Side chains at the interface between a minibinder and an archaeal ferritin

We start with a minibinder of 92 residues that lays three strands and their neighbouring loops against the helices of an archaeal ferritin, an iron-storage protein. Every structure and outcome we discuss is computed, and none has been measured in the laboratory.

Here is the target: MSTQKTVRQSADTVEENELRLEQEKAEQIVDALNTELANSYVLYHQLKKHHWVVEGAEFLPLHEFLEEAYEHVEEGADVIAERAQALGGVPVSGPTNQERRATVEFEGEDVYDVRTMFQNDLEMYGDIIESMRDSIELAENLGDYATVEILREILVTLEDDAHHFEHYLEDDTLVLEEATK

And here is the starting design: DPELERFLERLRERARRRGKKLRNLLLSDEEAEEIARIARRLKRRKDKNVLFYATPRRGTDTYRLFVRYDGIRYPVTINERARELLERVRQE

Predicted structure:
Amino acid sequence: MSTQKTVRQSADTVEENELRLEQEKAEQIVDALNTELANSYVLYHQLKKHHWVVEGAEFLPLHEFLEEAYEHVEEGADVIAERAQALGGVPVSGPTNQERRATVEFEGEDVYDVRTMFQNDLEMYGDIIESMRDSIELAENLGDYATVEILREILVTLEDDAHHFEHYLEDDTLVLEEATK
Amino acid sequence: DPELERFLERLRERARRRGKKLRNLLLSDEEAEEIARIARRLKRRKDKNVLFYATPRRGTDTYRLFVRYDGIRYPVTINERARELLERVRQE
Repeated sequence: MSTQKTVRQSADTVEENELRLEQEKAEQIVDALNTELANSYVLYHQLKKHHWVVEGAEFLPLHEFLEEAYEHVEEGADVIAERAQALGGVPVSGPTNQERRATVEFEGEDVYDVRTMFQNDLEMYGDIIESMRDSIELAENLGDYATVEILREILVTLEDDAHHFEHYLEDDTLVLEEATK
Repeated sequence: DPELERFLERLRERARRRGKKLRNLLLSDEEAEEIARIARRLKRRKDKNVLFYATPRRGTDTYRLFVRYDGIRYPVTINERARELLERVRQE
């Protein structure tokens, strides 16, 4: 065996696919899918951090909700990655690469109060939801209806979870410190 | 490409000053002409590190333009005139 590693497919390339989507269209779709995949992992890690550090009177329900949320995000990321691969692309991988390609920013390592954590999460959900809608429009305009269907299903879950974040933020404003002690 | 890099940085700065996400920044007529000229130059060079594409935004008369450069996708908003200008560049 030579001393050089053999590369089967370089990152950032799109090969012909057996699903008969034209390669130039597949390039645009894969680019969109890799953006959504990268965004998903930034959100996943932020939700996981919040799951680790959340404290207070509402700890248990928030802890469990955050877990459900990041599990939903991870499930969606897997479907996105597999679609990118099926279209002949290379799913973006590695924390550094995913963070670089994402259009959202991780909040950083500092620990905030629960209300700020949820506000940051809701803001990131909103940004991802808008990005996802752009990707859905692109896929539809290029005739990639399978990708449209995939992303619509993921979008429903993202919107449902974002709505729960909004609901918890409203409850925080109604809970007085005296009432919870 | 230094010219594209400076253009994208100016857009990000303008978005930041306006308190807008980059995707929601509507390009001016001058900015649309500039990006079209840059796109034409890069297409003639056959630069594979750059891709430009757009999709209509449902319910509006605007489009989302995606500028992919060095693996990063930069979304901005453009009007129909800008879309037509960039479409002519793509078909050349």

The binder meets a largely acidic surface. Its K21 pairs with ferritin's E123 and D127, its R64 and F66 lie against ferritin's D134, and its Y53 and R68 reach ferritin's D31. Each candidate edits the binder and is compared with the best design so far, which we call the parent sequence.

When D70->W is introduced into the parent sequence, predicted binding is essentially unchanged. This loop residue hydrogen bonds to ferritin's R100 through its backbone, and tryptophan does the same, which probably explains why such a different side chain is tolerated. We keep D70.

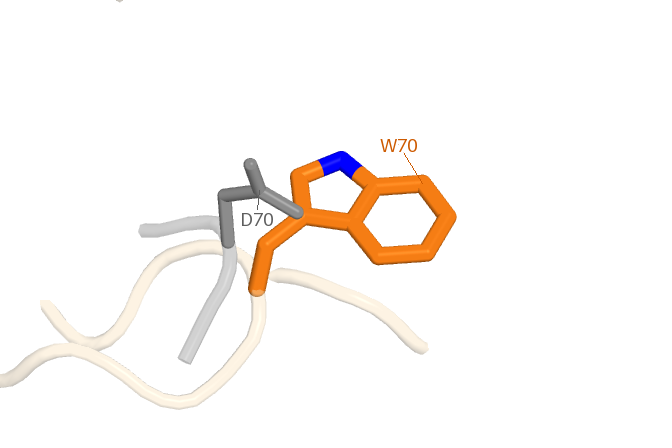
D70->W, with the old side chain gray and the new one orange; target residues are blue in the close-ups, though none is near enough to appear here. Each close-up shows one of several predicted models, with close polar atoms joined by dashes; some don't hold up in repeat predictions, and the text doesn't count them.

Introducing R23->W and R64->P sharply lowers predicted affinity. In the parent sequence, R23 leans on ferritin's E130 from a loop, and R64, on the second strand, forms a salt bridge with ferritin's D134. The candidate cannot be placed reliably, so we have no new contacts to read. It gives up two positive charges, and proline tends to disrupt strands, so either edit could be responsible. Both are dropped.

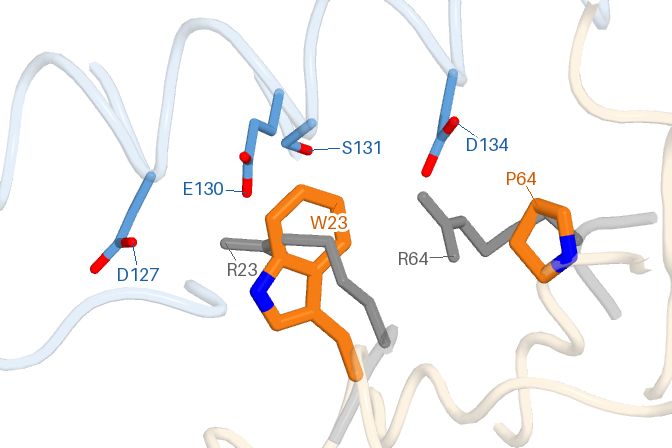
R23->W and R64->P, with ferritin's D127, E130, S131 and D134.

In this binder, F66->N greatly reduces modelled binding. Phenylalanine on the second strand rests against ferritin's D134, whereas with asparagine the binder finds no dependable position. As this edit comes alone, we can infer that the ring supplies packing, against the target or within the binder, that a small polar group cannot. F66 stays.

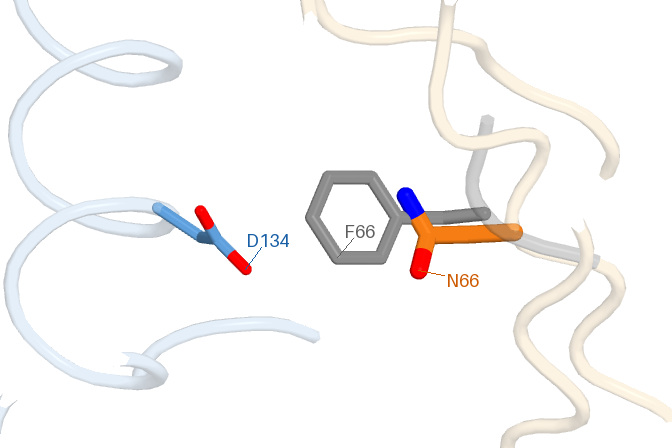
F66->N beside ferritin's D134.

When K21->R and Y53->H go in together, computed binding is far weaker. The loop lysine bridges ferritin's E123 and D127, while the first-strand tyrosine lies across ferritin's Q28, D31 and L138 and hydrogen bonds to that aspartate. No trustworthy complex emerges after the edits. Arginine keeps the charge, so we might suspect the shorter reach of histidine, but we cannot separate the two and keep neither.

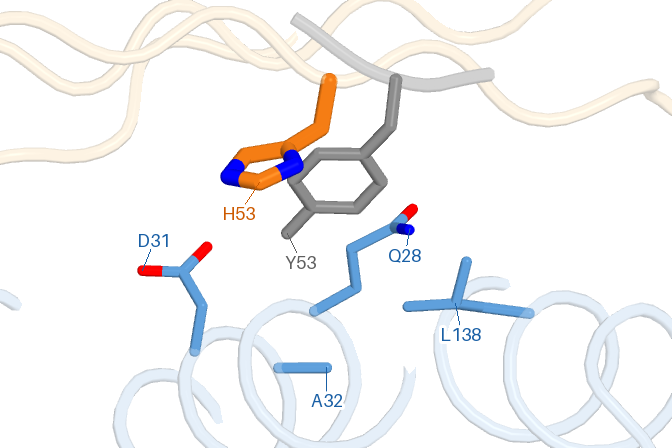
Y53->H among ferritin's Q28, D31, A32 and L138.

Introducing Y53->T with R68->M lowers expected affinity by a wide margin. The binder's R68, on the second strand, forms salt bridges with ferritin's D12 and D31, which methionine cannot do, and threonine is much shorter than tyrosine. The candidate's placement is uncertain, perhaps because ferritin's D31 loses both partners at once. The parent sequence stands.

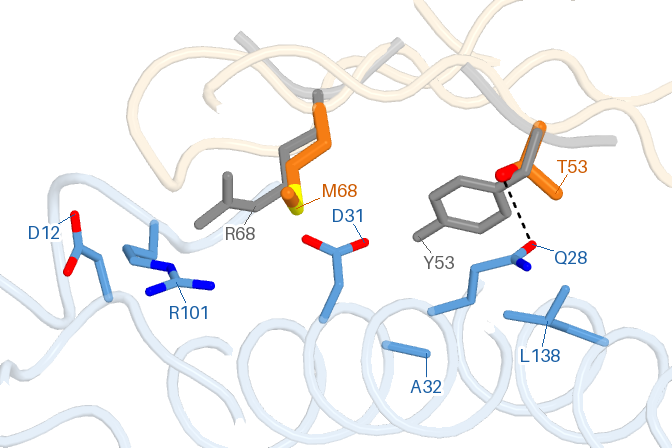
Y53->T and R68->M, with ferritin's D12, Q28, D31, R101 and L138.

The pair R23->H and R64->N strongly reduces predicted binding, again leaving no clear docking arrangement. No proline is involved this time, yet the arginines facing ferritin's E130 and D134 are again gone. That suggests a long, positive side chain matters at one or both positions, and we retain both arginines.

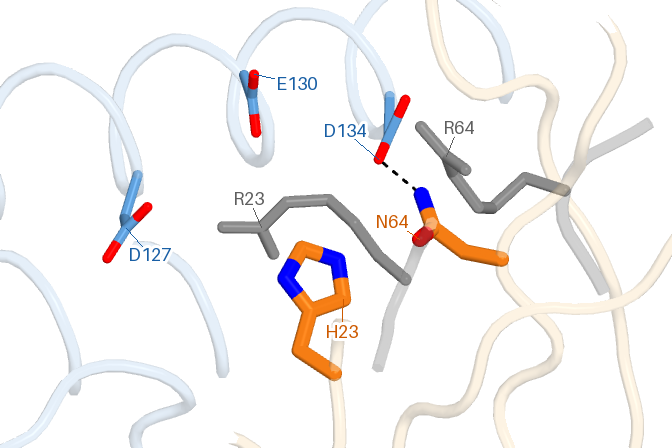
R23->H and R64->N, with ferritin's D127, E130 and D134.

When R58->Y and R83->Y are introduced, predicted binding improves. In the binder's loop, R58 forms salt bridges with ferritin's E137 and E140. Tyrosine gives those up but still rests on that E137, and adds a hydrogen bond to it from the backbone. Binder position 83, on the third helix, makes no lasting target contact before or after. Position 58 is thus the likelier contributor, though it is not tested alone. Both edits enter the parent sequence.

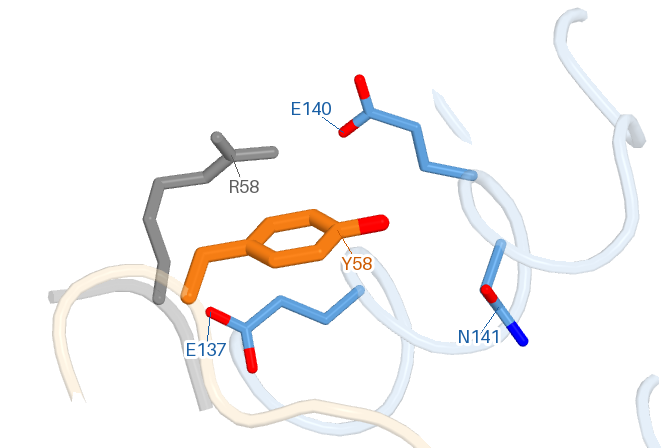
R58->Y near ferritin's E137, E140 and N141.

Introducing R23->K and R57->M lowers computed affinity. The binder's R23 now lies along ferritin's E130 and S131 and pairs with its D134, whereas lysine manages only a salt bridge to E130. At binder position 57, methionine loses a glancing contact with ferritin's E137. Other contacts slip too, including the backbone hydrogen bond from the binder's Y58. Charge alone may be insufficient at position 23, although the second edit clouds that reading. Neither is kept.

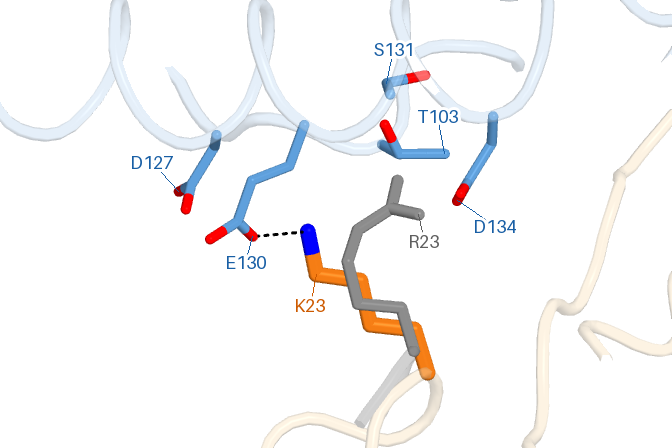
R23->K, with ferritin's D127, E130, S131 and D134.

In this binder, L51->M together with Y58->H boosts modelled binding. Leucine on the first strand has no steady hold on the target, while the longer, more flexible methionine settles against ferritin's E27 and Q28. Histidine, like tyrosine before it, touches and hydrogen bonds to ferritin's E137. The added packing is a plausible source of the gain, and both edits carry forward.

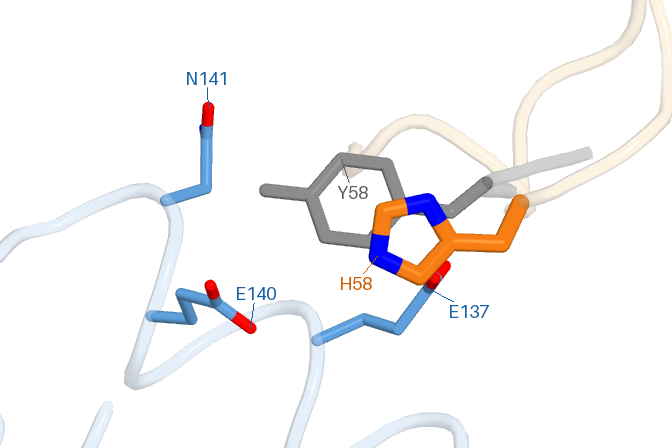
Y58->H near ferritin's E137, E140 and N141.

When R23->W and Y53->D are introduced, predicted binding is greatly weakened, and no reliable complex is found. Tryptophan cannot replace the arginine's salt bridge to ferritin's D134, and aspartate would put a negative charge where tyrosine hydrogen bonds to ferritin's acidic D31. Either could be costly, and both are set aside.

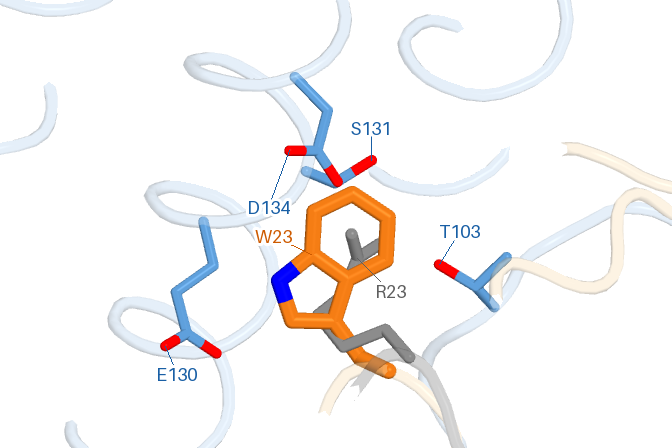
R23->W, laid onto the earlier design's pose, with ferritin's T103, E130, S131 and D134.

Introducing Y53->E and G71->D lowers expected affinity steeply. Glutamate still touches ferritin's Q28 but loses the tyrosine's contacts with ferritin's D31 and L138. At binder loop position 71, aspartate trades a backbone hydrogen bond to ferritin's R101 for packing and a salt bridge. Meanwhile the binder's M51 loses its hold on ferritin's E27 and Q28. Every candidate lacking Y53 fares badly, which points to a need for its large ring and hydroxyl, although each carries a second edit. The parent sequence is unchanged.

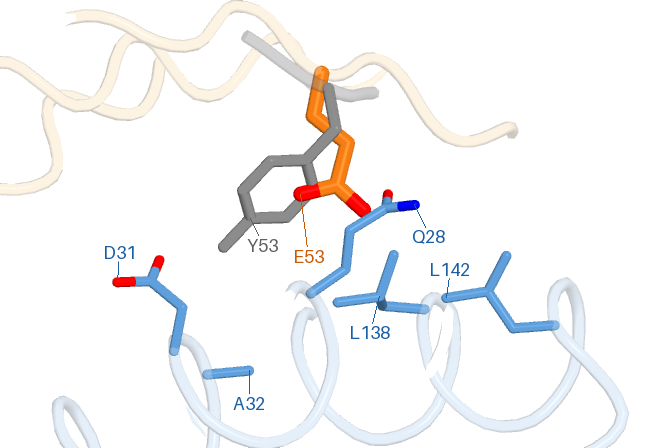
Y53->E among ferritin's Q28, D31, A32, L138 and L142.

Together, P56->Y and R68->H do not appreciably alter computed binding. Proline sits against ferritin's N141, while tyrosine only grazes that residue and nearby E137. Histidine replaces the arginine's salt bridges to ferritin's D12 and D31 with hydrogen bonds. A polar partner may therefore suffice at binder position 68, unless the edits offset each other. We stay with P56 and R68.

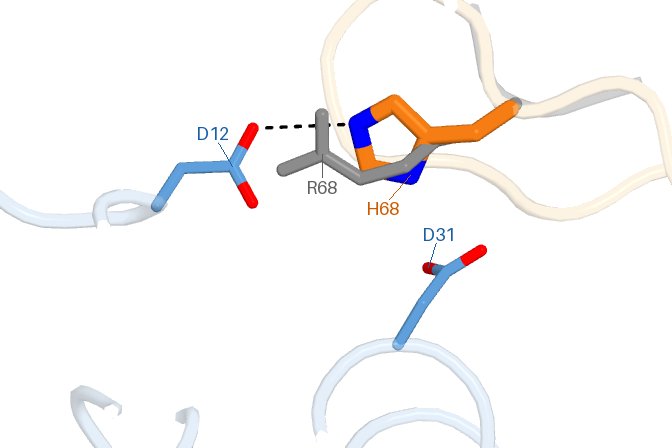
R68->H, with ferritin's D12 and D31.

When R73->L is introduced, predicted binding improves greatly. This third-strand arginine touches ferritin's D31 and A32, hydrogen bonds to its T35 and S135, and pairs with its E36. Leucine simply nestles against ferritin's T35 and T103. The binder's other contacts shift as well: T55 gains a hydrogen bond to the backbone of ferritin's L138, R68 lets go of ferritin's D12 and bonds to its T35, and G71 loses its bond to ferritin's R101. Burying a charge means stripping away water, so a compact nonpolar group may fit here at lower cost and let its neighbours settle. L73 joins the parent sequence.

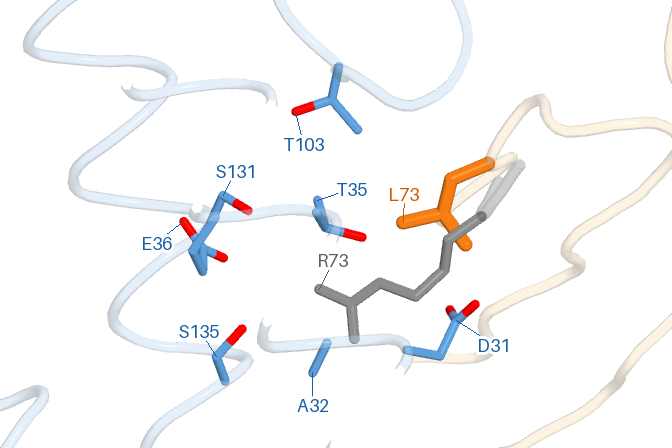
R73->L, with ferritin's D31, A32, T35, E36, T103 and S135.

Introducing M51->S lowers modelled affinity. Methionine now spans ferritin's E27, Q28 and D31, and serine makes no persistent contact, apparently being too short. Even polar residues offer carbon atoms to pack against, provided a side chain can reach them. We keep M51.

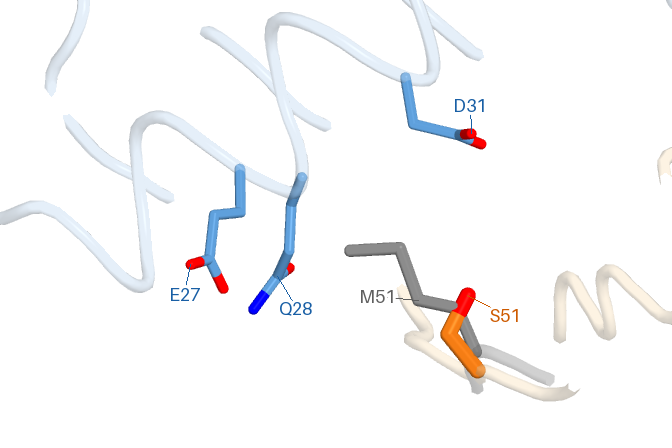
M51->S opposite ferritin's E27, Q28 and D31.

In this binder, M51->F with R64->E greatly reduces predicted binding and leaves the docking unresolved. A rigid ring may fit poorly where methionine follows ferritin's E27, Q28 and D31, and glutamate would face ferritin's D134 with a like charge in place of a salt bridge. Losing R64 fits the earlier setbacks involving that position, but it is never edited alone. Both edits are discarded.

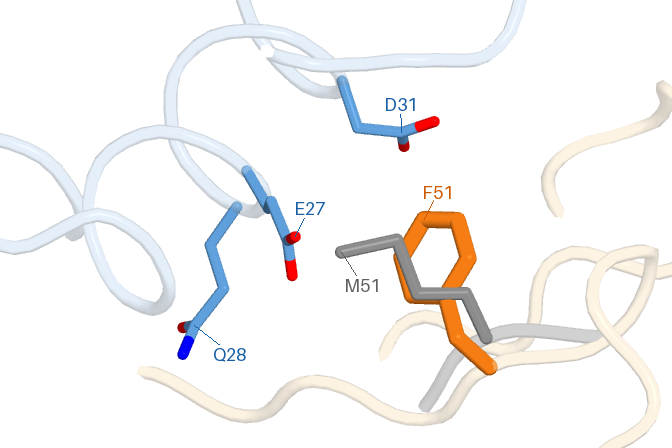
M51->F, laid onto the earlier design's pose, with ferritin's E27, Q28 and D31.

When H58->Y is introduced, computed binding stays about the same. Both residues hydrogen bond to ferritin's E137 through their backbone, and tyrosine picks up packing on that glutamate as the binder's T55 loses it. The two rings seem interchangeable, which suggests that L51->M drives the earlier gain it shares with Y58->H. H58 remains.

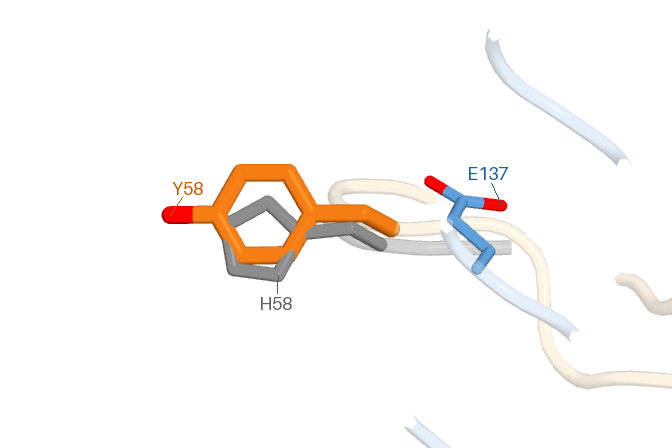
H58->Y beside ferritin's E137.

The best design overall carries L51->M, R58->H, R73->L and R83->Y. It is predicted to bind far better than the starting design, and its interface is modelled with confidence.

Here is its sequence: DPELERFLERLRERARRRGKKLRNLLLSDEEAEEIARIARRLKRRKDKNVMFYATPRHGTDTYRLFVRYDGILYPVTINERAYELLERVRQE

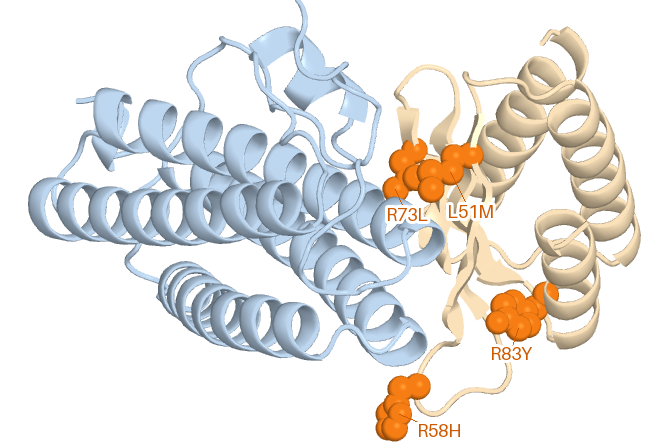
The whole final complex, with ferritin pale blue, the binder pale orange and the side chains that differ from the start as orange spheres.

So what does this ferritin want from a binder? The predictions favor positive side chains facing its acidic stretch from E123 to D134, supplied by the binder's K21, R23 and R64, though the evidence comes from paired edits. Along the binder's strands they favor packing: aromatic rings at Y53 and F66, a long, flexible methionine at 51 and, most clearly, leucine in place of arginine at 73.

There is more freedom elsewhere in the binder. Position 58 accepts histidine or tyrosine, and 70 aspartate or tryptophan, both bonding through the backbone, while 68 appears to accept arginine or histidine. The predictions argue against small polar residues at 51 or 66, against replacing Y53 or the arginines at 23 and 64, and against pointing acidic side chains at ferritin's D31 or D134.